The target is a Microbulbifer protein containing an antirepressor C-terminal domain, and the sequence used here may cover just one domain of it.

Target sequence: MKKEKLFTITQAARTLEMGRNNLLKLLRNSDLLHSREPIRNSPTKAAVQQGLLVAENAEYKRGPVKVPYINTKVTSKGMVWIRDLIEKSSISQAS

The site is a mostly helical surface edged by loops, with hydrophobic side chains among charged ones. The binder is an antibody Fv, numbered sequentially along each chain.

Starting sequences: VH: QVQLVQSGAEVKKPGASVKVSCKASGYTFTSAPIHWVRQAPGQGLEWMGYINPGSGSTKYNEKFRGKATMTSDTSASTAYMELSSLRSDDTAVYYCARRLQVFSPFLYWGQGTTVTVSS VL: DIVMTQSPSTLSASVGDRVTITCKASQDVSRFLAWYQQKPGKAPKLLISDASTLESGVPSRFSGSGSGTEFTLTISSLQPDDFATYFCQQYDPSPSTFGQGTKLEIK

Structure prediction before any mutation:
């Protein structure tokens, strides 16, 4: 079993040819990211269970203190899911 | 149905320039980038870059930066690619192409424009 | 840039044969791999996207498999219409790159 490639939100947005903030908004509106602080933009349980997003535990230093946070990553399945969602939500193409 | 129709074949001398057009129909022109792909005689395909007609933004394969200039005219639903300072090794068929959706391969192709550069 | 290497460069086969063409990526491209058919004087035709998804209108004798760095295109029972050159393409990361092609000659 091969480890699935993971995308940062920035990498995902670039690949999907959309703005990073627009991608975050899309994911929140789809109930894949939490909308409210303090867990805003962390993956919902549904997103993880569907294999679309991964919640990676991470830390940054503020002086001597390590501060934990959730670093949201997108799976390859998630990338395809978002791609197909964007297509479905598009205004219909000219006929 | 989506359709991409390109301008006709061109024969040019070294040092000249050429501008190839790609007229789009069957969809909202500004909704998706137009990509350009080169195929030298008897060879494979090379991605050259794209233009996003909605924003006017471009992305070039570094190999073609400075050689190719991609533009569009939204009122004409037409994308253009200009090749400058032509050399004999610019002889190729040039395709415009569009993806079905973002982050996908090319489903829609123009018929190709043959550019021949000879002294 | 990711180099896509196809094998074989030329393949000769008879109608009814099972044919396999291989594409190897120099780096992991996940499942973001397409296969195209191209006949002389024509634009490429998309056969398969996302390594294994058959495009609408493409005969079911075509199939794709693989992920990561190694991919195959299979024609289960070769038909006369399948005489063509076949290309693979990776479409993430940028720049998108194509294999050098495999010419399929039908005996």
């Amino acid at each position: 079993m091969k480890k699935e490639k993971l995308f940062t939100i920035t990498q995902a947005a670039r690949t999907l040819e959309m703005g990073r903030n627009n991608l975050l908004k899309l994911l929140r509106n789809s109930d894949l990211l939490h909308s409210r602080e303090p867990i805003r933009n962390s993956p919902t349980k549904a997103a993880v269970q569907q294999g679309l997003l991964v919640a990676e535990n991470a830390e940054y230093k503020r002086g001597p203190v390590k501060v934990p946070y959730i670093n949201t990553k997108v799976t390859s399945k998630g990338m395809v899911w978002i791609r197909d969602l964007i297509e479905k939500s598009s205004i219909s193409q000219a006929s | 149905q989506v359709q991409l129709v390109q301008s006709g074949a061109e024969v040019k001398k070294p040092g000249a320039s050429v501008k190839v057009s790609c007229k789009a129909s069957g969809y909202t022109f500004t909704s998706a980038p137009i990509h350009w792909v080169r195929q030298a005689p008897g060879q494979g395909l090379e991605w050259m870059g794209y233009i996003n007609p909605g924003s006017g933004s471009t992305k070039y394969n570094e190999k073609f930066r400075g050689k190719a200039t991609m533009t569009s005219d939204t009122s004409a639903s037409t994308a253009y690619m200009e090749l400058s300072s032509l050399r004999s090794d610019d002889t190729a068929v040039y395709y415009c192409a569009r993806r079905l959706q973002v982050f996908s391969p090319f489903l829609y192709w123009g018929q190709g424009t043959t550019v021949t550069v000879s002294s | 840039d990711i180099v896509m290497t196809q094998s074989p460069s030329t393949l000769s086969a008879s109608v009814g044969d099972r044919v396999t063409i291989t594409c190897k990526a120099s780096q992991d491209v996940s499942r973001f791999l397409a296969w195209y058919q191209q006949k002389p004087g024509k634009a490429p035709k998309l056969l398969i996207s996302d390594a294994s998804t058959l495009e609408s209108g493409v005969p079911s004798r075509f199939s794709g498999s693989g992920s990561g760095t190694e991919f195959t295109l299979t024609i289960s029972s070769l038909q006369p219409d399948d005489f063509a050159t076949y290309f693979c393409q990776q479409y993430d990361p940028s720049p998108s790159t194509f294999g050098q092609g495999t010419k399929l000659e039908i005996k």

The structures and binding outcomes described here all come from computational prediction, not measurement.

In the starting complex, heavy-chain R99 in CDR-H3 forms a salt bridge with target E17, while heavy-chain Q101 and F103 both lie against target R83. Light-chain F32 rests on target F7 and S76, and light-chain D50 pairs with target R83. Light-chain S30, S67 and D92 form hydrogen bonds with target S76, K2 and T15, respectively. Each variant is compared with the parent sequence, meaning the best design up to that point.

## Variant 1: light-chain 31

The swap is R to T at light-chain position 31, in CDR-L1. The predicted outcome is a loss of affinity. The arginine only grazes target S76, K77 and V80, yet with threonine the Fv cannot be placed reliably on the target. Such slight contacts do not explain the loss, and the swap is dropped.

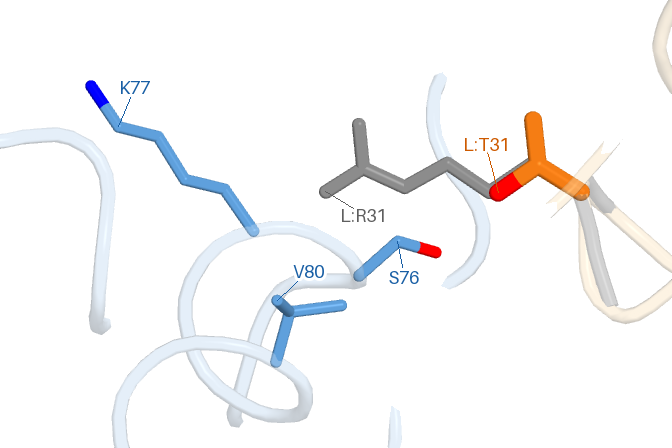
R to T at light-chain 31, overlaid on the parent's pose, with the old side chain gray, the new one orange, and target S76, K77 and V80 blue. Throughout, dashed lines are the polar contacts of just the one model drawn; the discussion ignores those that don't recur across predictions.

## Variant 2: heavy-chain 101 and light-chain 32

This variant combines Q to W at heavy-chain position 101 with F to T at light-chain position 32. In the modelled complex, it binds less favorably than the parent sequence. The glutamine lies against target R83 and E87 and hydrogen-bonds to D84, while the phenylalanine covers target F7 and S76. The variant has no dependable binding mode. Added bulk at one position or lost aromatic surface at the other could be responsible, and neither swap is kept.

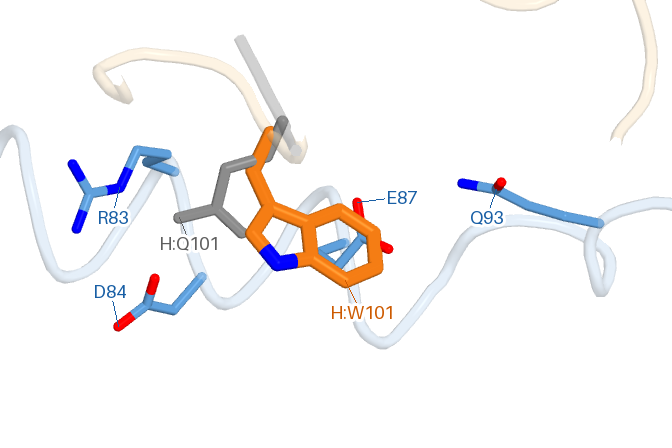
Q to W at heavy-chain 101, overlaid on the parent's pose, with target R83, D84, E87 and Q93.

## Variant 3: heavy-chain 103

For F to L at heavy-chain position 103, the predicted effect on binding is favorable. Phenylalanine contacts target T15, M79 and R83 and makes a backbone hydrogen bond to R83. Leucine keeps that bond and the T15 and M79 contacts but gives up the packing against R83, while neighboring heavy-chain V102 settles against target E17. A smaller, more flexible hydrophobic side chain may let CDR-H3 seat more comfortably. This variant becomes the parent sequence.

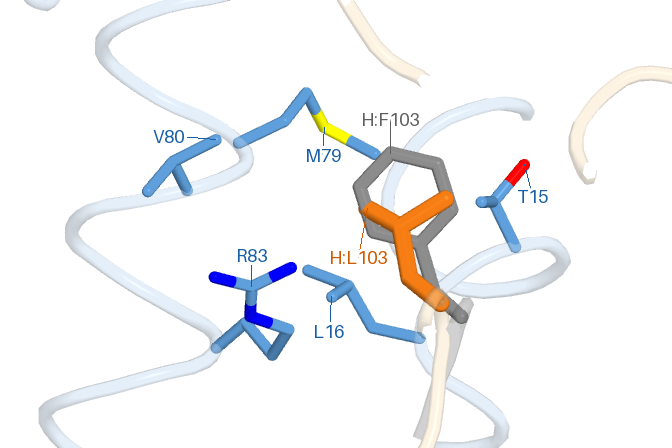
F to L at heavy-chain 103, with target T15, L16, M79, V80 and R83.

## Variant 4: light-chain 29

With V to I at light-chain position 29, binding is expected to be comparable. Neither side chain makes lasting contact with the target, so the extra carbon has little to offer the interface. Light-chain F32 loses its contact with target S76 at no evident cost. The parent sequence keeps valine.

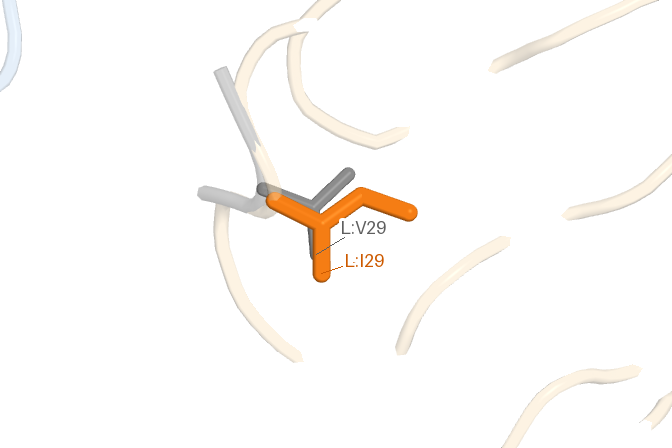
V to I at light-chain 29, with no target residue near enough to show.

## Variant 5: heavy-chain 103

Next is L to H at heavy-chain position 103. The prediction is a large loss of affinity. Leucine sits against target T15 and M79, whereas histidine yields no trustworthy docked structure. Leucine and phenylalanine both occupy this patch, so the likely problem is burying a polar ring without suitable hydrogen-bond partners. Leucine stays.

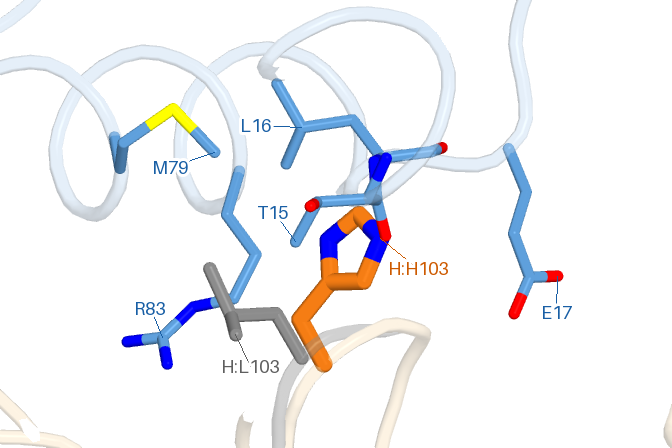
L to H at heavy-chain 103, overlaid on the parent's pose, with target T15, L16, E17, M79 and R83.

## Variant 6: light-chain 32

With F to N at light-chain position 32, the modelled Fv binds far less favorably than the parent sequence. The phenylalanine ring lies on target F7 and S76, and the asparagine variant finds no convincing placement. A small amide probably cannot replace that broad nonpolar contact, which also fits the earlier variant carrying threonine here. The swap is discarded.

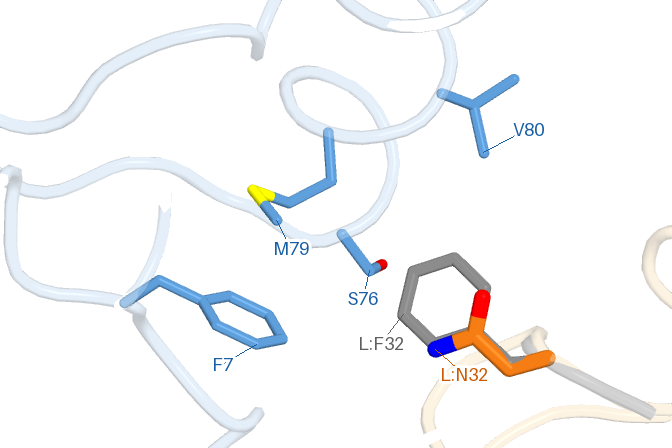
F to N at light-chain 32, overlaid on the parent's pose, with target F7, S76, M79 and V80.

## Variant 7: light-chain 50

For D to K at light-chain position 50, in CDR-L2, the computed effect on binding is strongly unfavorable. Aspartate forms a salt bridge with target R83. With lysine the complex is too uncertain to interpret, but the charge reversal presumably turns an attraction into a repulsion. Aspartate is retained.

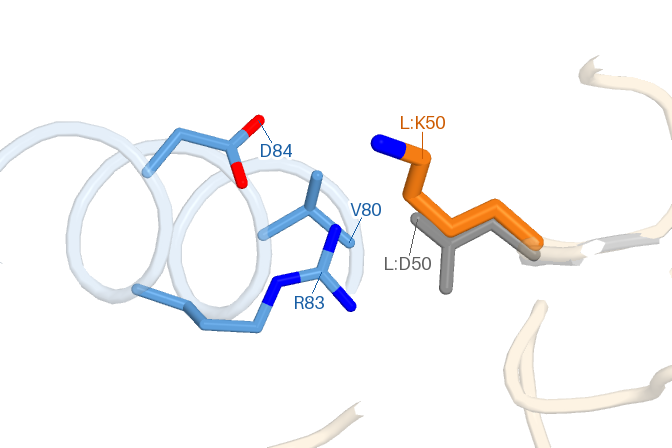
D to K at light-chain 50, overlaid on the parent's pose, with target V80, R83 and D84.

## Variant 8: light-chain 31 and 96

If R to I at light-chain position 31 is combined with S to K at light-chain position 96, binding is expected to be better. In the current parent, the arginine leans on target S76, while the new isoleucine just brushes target V80. Position 96, in CDR-L3, has no persistent target contact before or after.

Several contacts shift elsewhere. Heavy-chain L103 gains packing against target R83, light-chain D28 gains a backbone hydrogen bond to target K5, and light-chain D92 settles against target T15. Light-chain F32 leaves target S76. The benefit may come from a small repositioning of the Fv, but it cannot be assigned to either swap alone. Both enter the parent sequence.

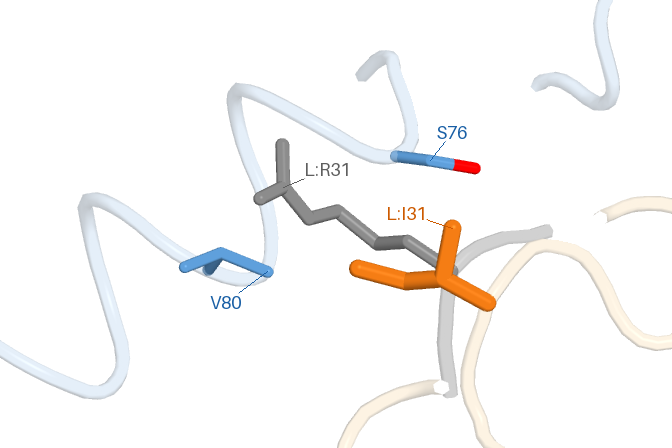
R to I at light-chain 31, with target S76 and V80.

## Variant 9: heavy-chain 103 and light-chain 28

Here L to W at heavy-chain position 103 comes with D to Y at light-chain position 28. The predicted outcome is a steep drop in affinity. Tryptophan retains leucine's contacts with target T15, L16 and M79 and the backbone bond to R83, but loses the packing against R83. Tyrosine lies along target K2 and K5 without aspartate's backbone bond to K5.

Light-chain D92 also trades its target T15 contacts for a salt bridge with K5, and light-chain F32 returns to target S76. An oversized ring at 103 or a missing acid at 28 could each account for the drop. Neither swap is carried forward.

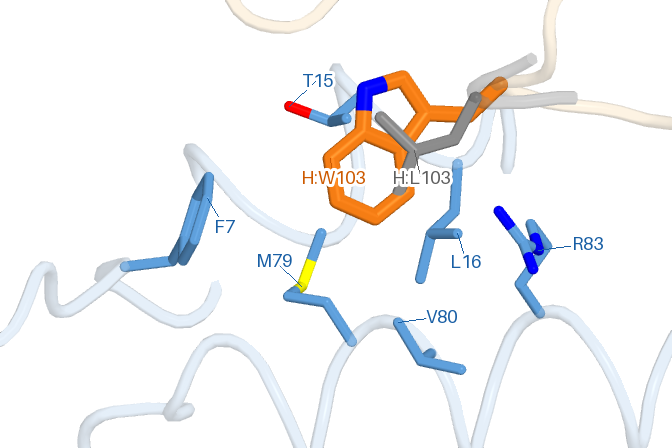
L to W at heavy-chain 103, with target F7, T15, L16, M79, V80 and R83.

## Variant 10: light-chain 32

The variant with F to D at light-chain position 32 is modelled to bind much less favorably than the parent sequence. Phenylalanine now rests on target F7 and V80, and aspartate leaves no well-defined complex. Stripping water from a carboxylate is costly, and these nonpolar partners likely offer nothing in return. Phenylalanine stays.

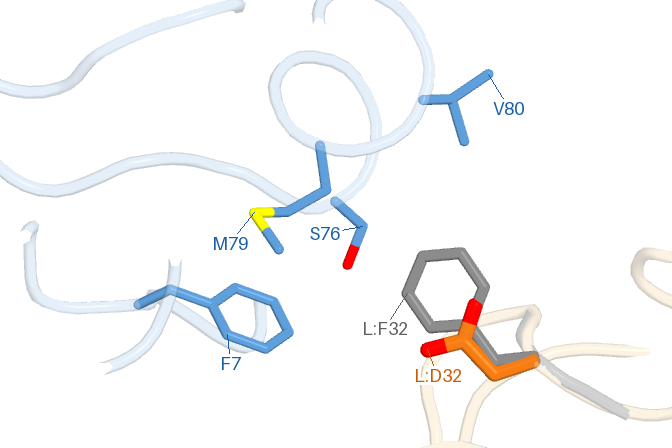
F to D at light-chain 32, overlaid on the parent's pose, with target F7, S76, M79 and V80.

## Variant 11: heavy-chain 52 and 101

For N to S at heavy-chain position 52 plus Q to N at heavy-chain position 101, the predicted effect on binding is about neutral. Position 52, in CDR-H2, makes no consistent target contact with either residue. At 101, asparagine preserves glutamine's packing against target R83 and E87 and adds a hydrogen bond to the R83 backbone, suggesting that the shorter amide can do a similar job. Light-chain D92 again exchanges target T15 for a salt bridge with K5. The parent sequence is unchanged.

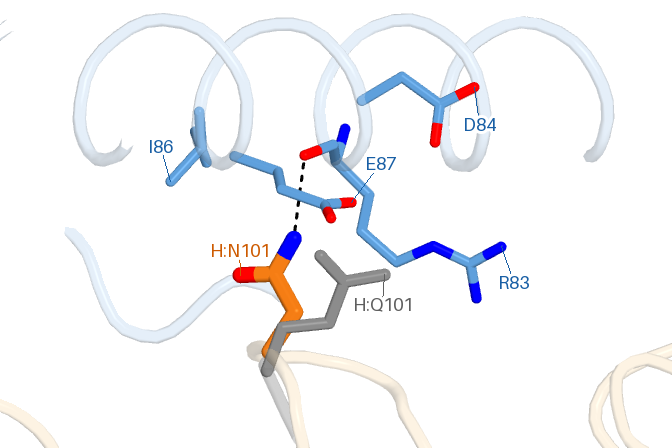
Q to N at heavy-chain 101, with target R83, D84, I86 and E87.

## Variant 12: light-chain 28

With D to R at light-chain position 28, binding is expected to be far poorer. Aspartate lies against target K5 and makes a backbone hydrogen bond to it, while the arginine variant has no reliable placement. Target K2, K3 and K5 make this stretch strongly positive, so repulsion is a plausible cause. The swap is dropped.

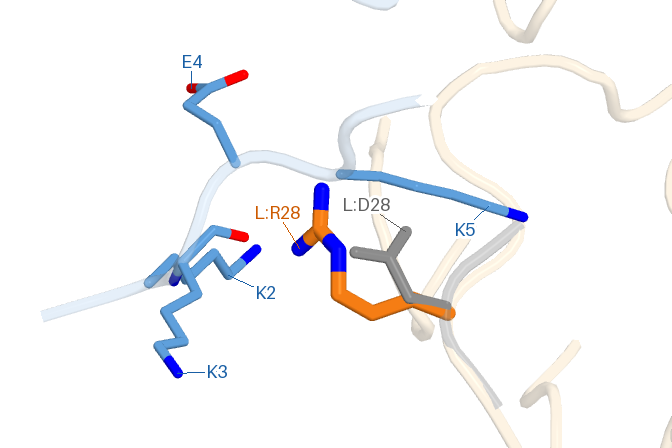
D to R at light-chain 28, overlaid on the parent's pose, with target K2, K3, E4 and K5.

## Variant 13: heavy-chain 99 and light-chain 28

This variant pairs R to T at heavy-chain position 99 with D to S at light-chain position 28. The prediction is a large loss of affinity. In the parent, the arginine bridges to target E17 and the aspartate engages target K5. With both replaced by short neutral residues, no credible bound arrangement emerges. Lost charge complementarity is a reasonable explanation, though the two contributions cannot be separated. Both parent residues remain.

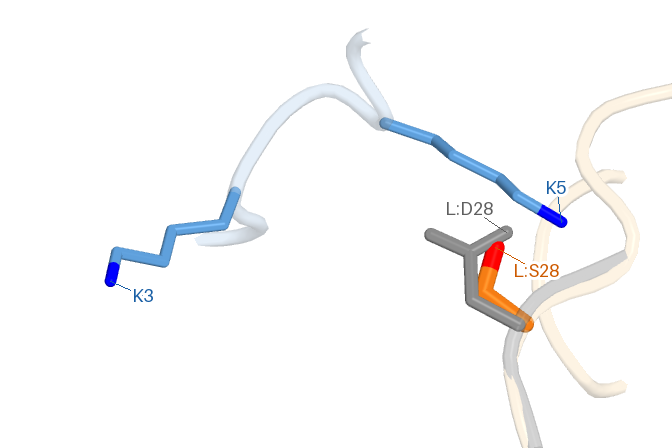
D to S at light-chain 28, overlaid on the parent's pose, with target K3 and K5.

## Variant 14: light-chain 93

With P to E at light-chain position 93, in CDR-L3, the modelled Fv binds more favorably than the parent sequence. Proline hardly reaches target K5, whereas glutamate forms a salt bridge with it. Light-chain D92 also bridges to that lysine, replacing its previous contacts with target T15 by a backbone hydrogen bond. Light-chain F32 gains contact with target M79, and heavy-chain V102 eases off target E17.

The gain probably reflects acids gathering around the lysine, and removing proline may also free the loop to adjust. This variant becomes the parent sequence.

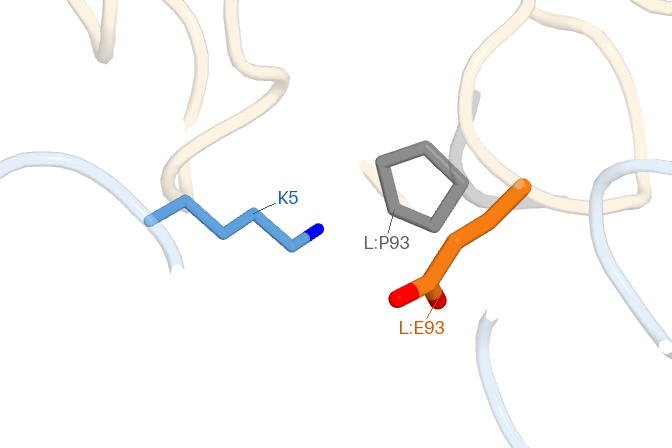
P to E at light-chain 93, with target K5.

## Variant 15: heavy-chain 102

For V to P at heavy-chain position 102, the computed effect on binding is strongly unfavorable. Valine only skims target L16, E17, R83 and I86. Proline sits more closely against L16 and E17, and heavy-chain Q101 gains a hydrogen bond to target E87, so the contacts do not explain the result. Proline's restricted backbone might strain CDR-H3. Valine is kept.

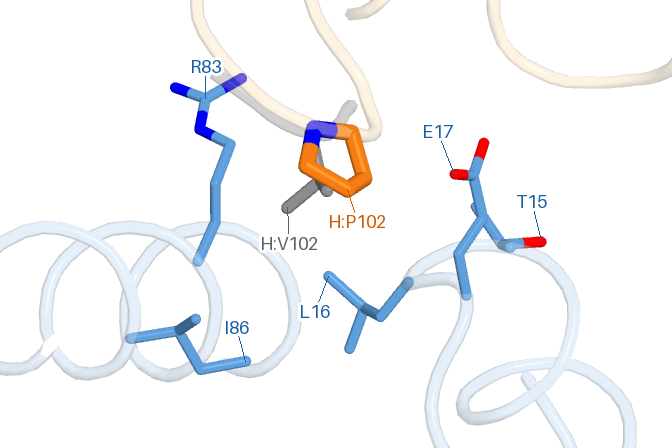
V to P at heavy-chain 102, with target T15, L16, E17, R83 and I86.

## Variant 16: light-chain 50

If the swap is D to R at light-chain position 50, binding is expected to be much poorer. The salt bridge to target R83 disappears, and the new arginine puts its positive charge close to that same residue. This supports the repulsion inferred for lysine here, and aspartate stays.

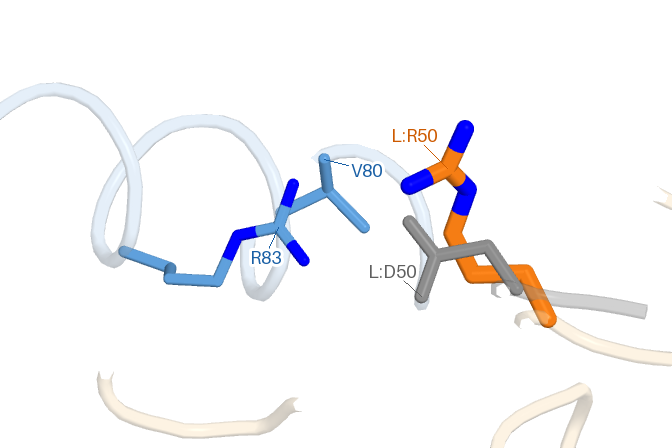
D to R at light-chain 50, with target V80 and R83.

## The resulting design

Variant 14 is the best overall, with a confidently modelled interface and far better predicted binding than the start. It carries F to L at heavy-chain position 103 and three light-chain swaps: R to I at position 31, P to E at position 93 and S to K at position 96.

Final sequences: VH: QVQLVQSGAEVKKPGASVKVSCKASGYTFTSAPIHWVRQAPGQGLEWMGYINPGSGSTKYNEKFRGKATMTSDTSASTAYMELSSLRSDDTAVYYCARRLQVLSPFLYWGQGTTVTVSS VL: DIVMTQSPSTLSASVGDRVTITCKASQDVSIFLAWYQQKPGKAPKLLISDASTLESGVPSRFSGSGSGTEFTLTISSLQPDDFATYFCQQYDESPKTFGQGTKLEIK

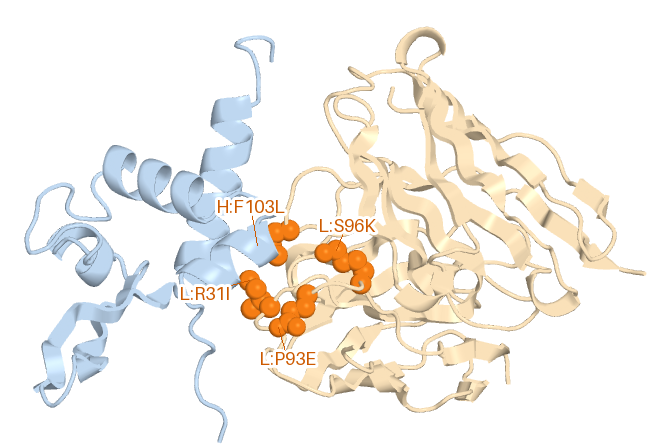
The whole final complex, with the target pale blue, the binder pale orange, and side chains that differ from the start as orange spheres.

## What this target wants

The predictions favor a nonpolar center flanked by matched charges. Leucine is the best residue tried at heavy-chain 103, where it meets target T15, L16, M79 and R83. Phenylalanine is preferred at light-chain 32, ending up against target M79 and V80, while nearby light-chain S30 contacts target F7 and hydrogen-bonds to S76.

Around that center, the favored design has arginine at heavy-chain 99 for target E17, aspartate at light-chain 50 for target R83, and acids at light-chain 28, 92 and 93 for target K5. At heavy-chain 101, either glutamine or asparagine appears to suit target R83 and E87.

The predictions argue against positive charge at light-chain 28 or 50, small polar or acidic residues at light-chain 32, threonine at light-chain 31, histidine at heavy-chain 103 and proline at heavy-chain 102. Tryptophan at heavy-chain 101 or 103 is also suspect, although each appears only alongside another swap.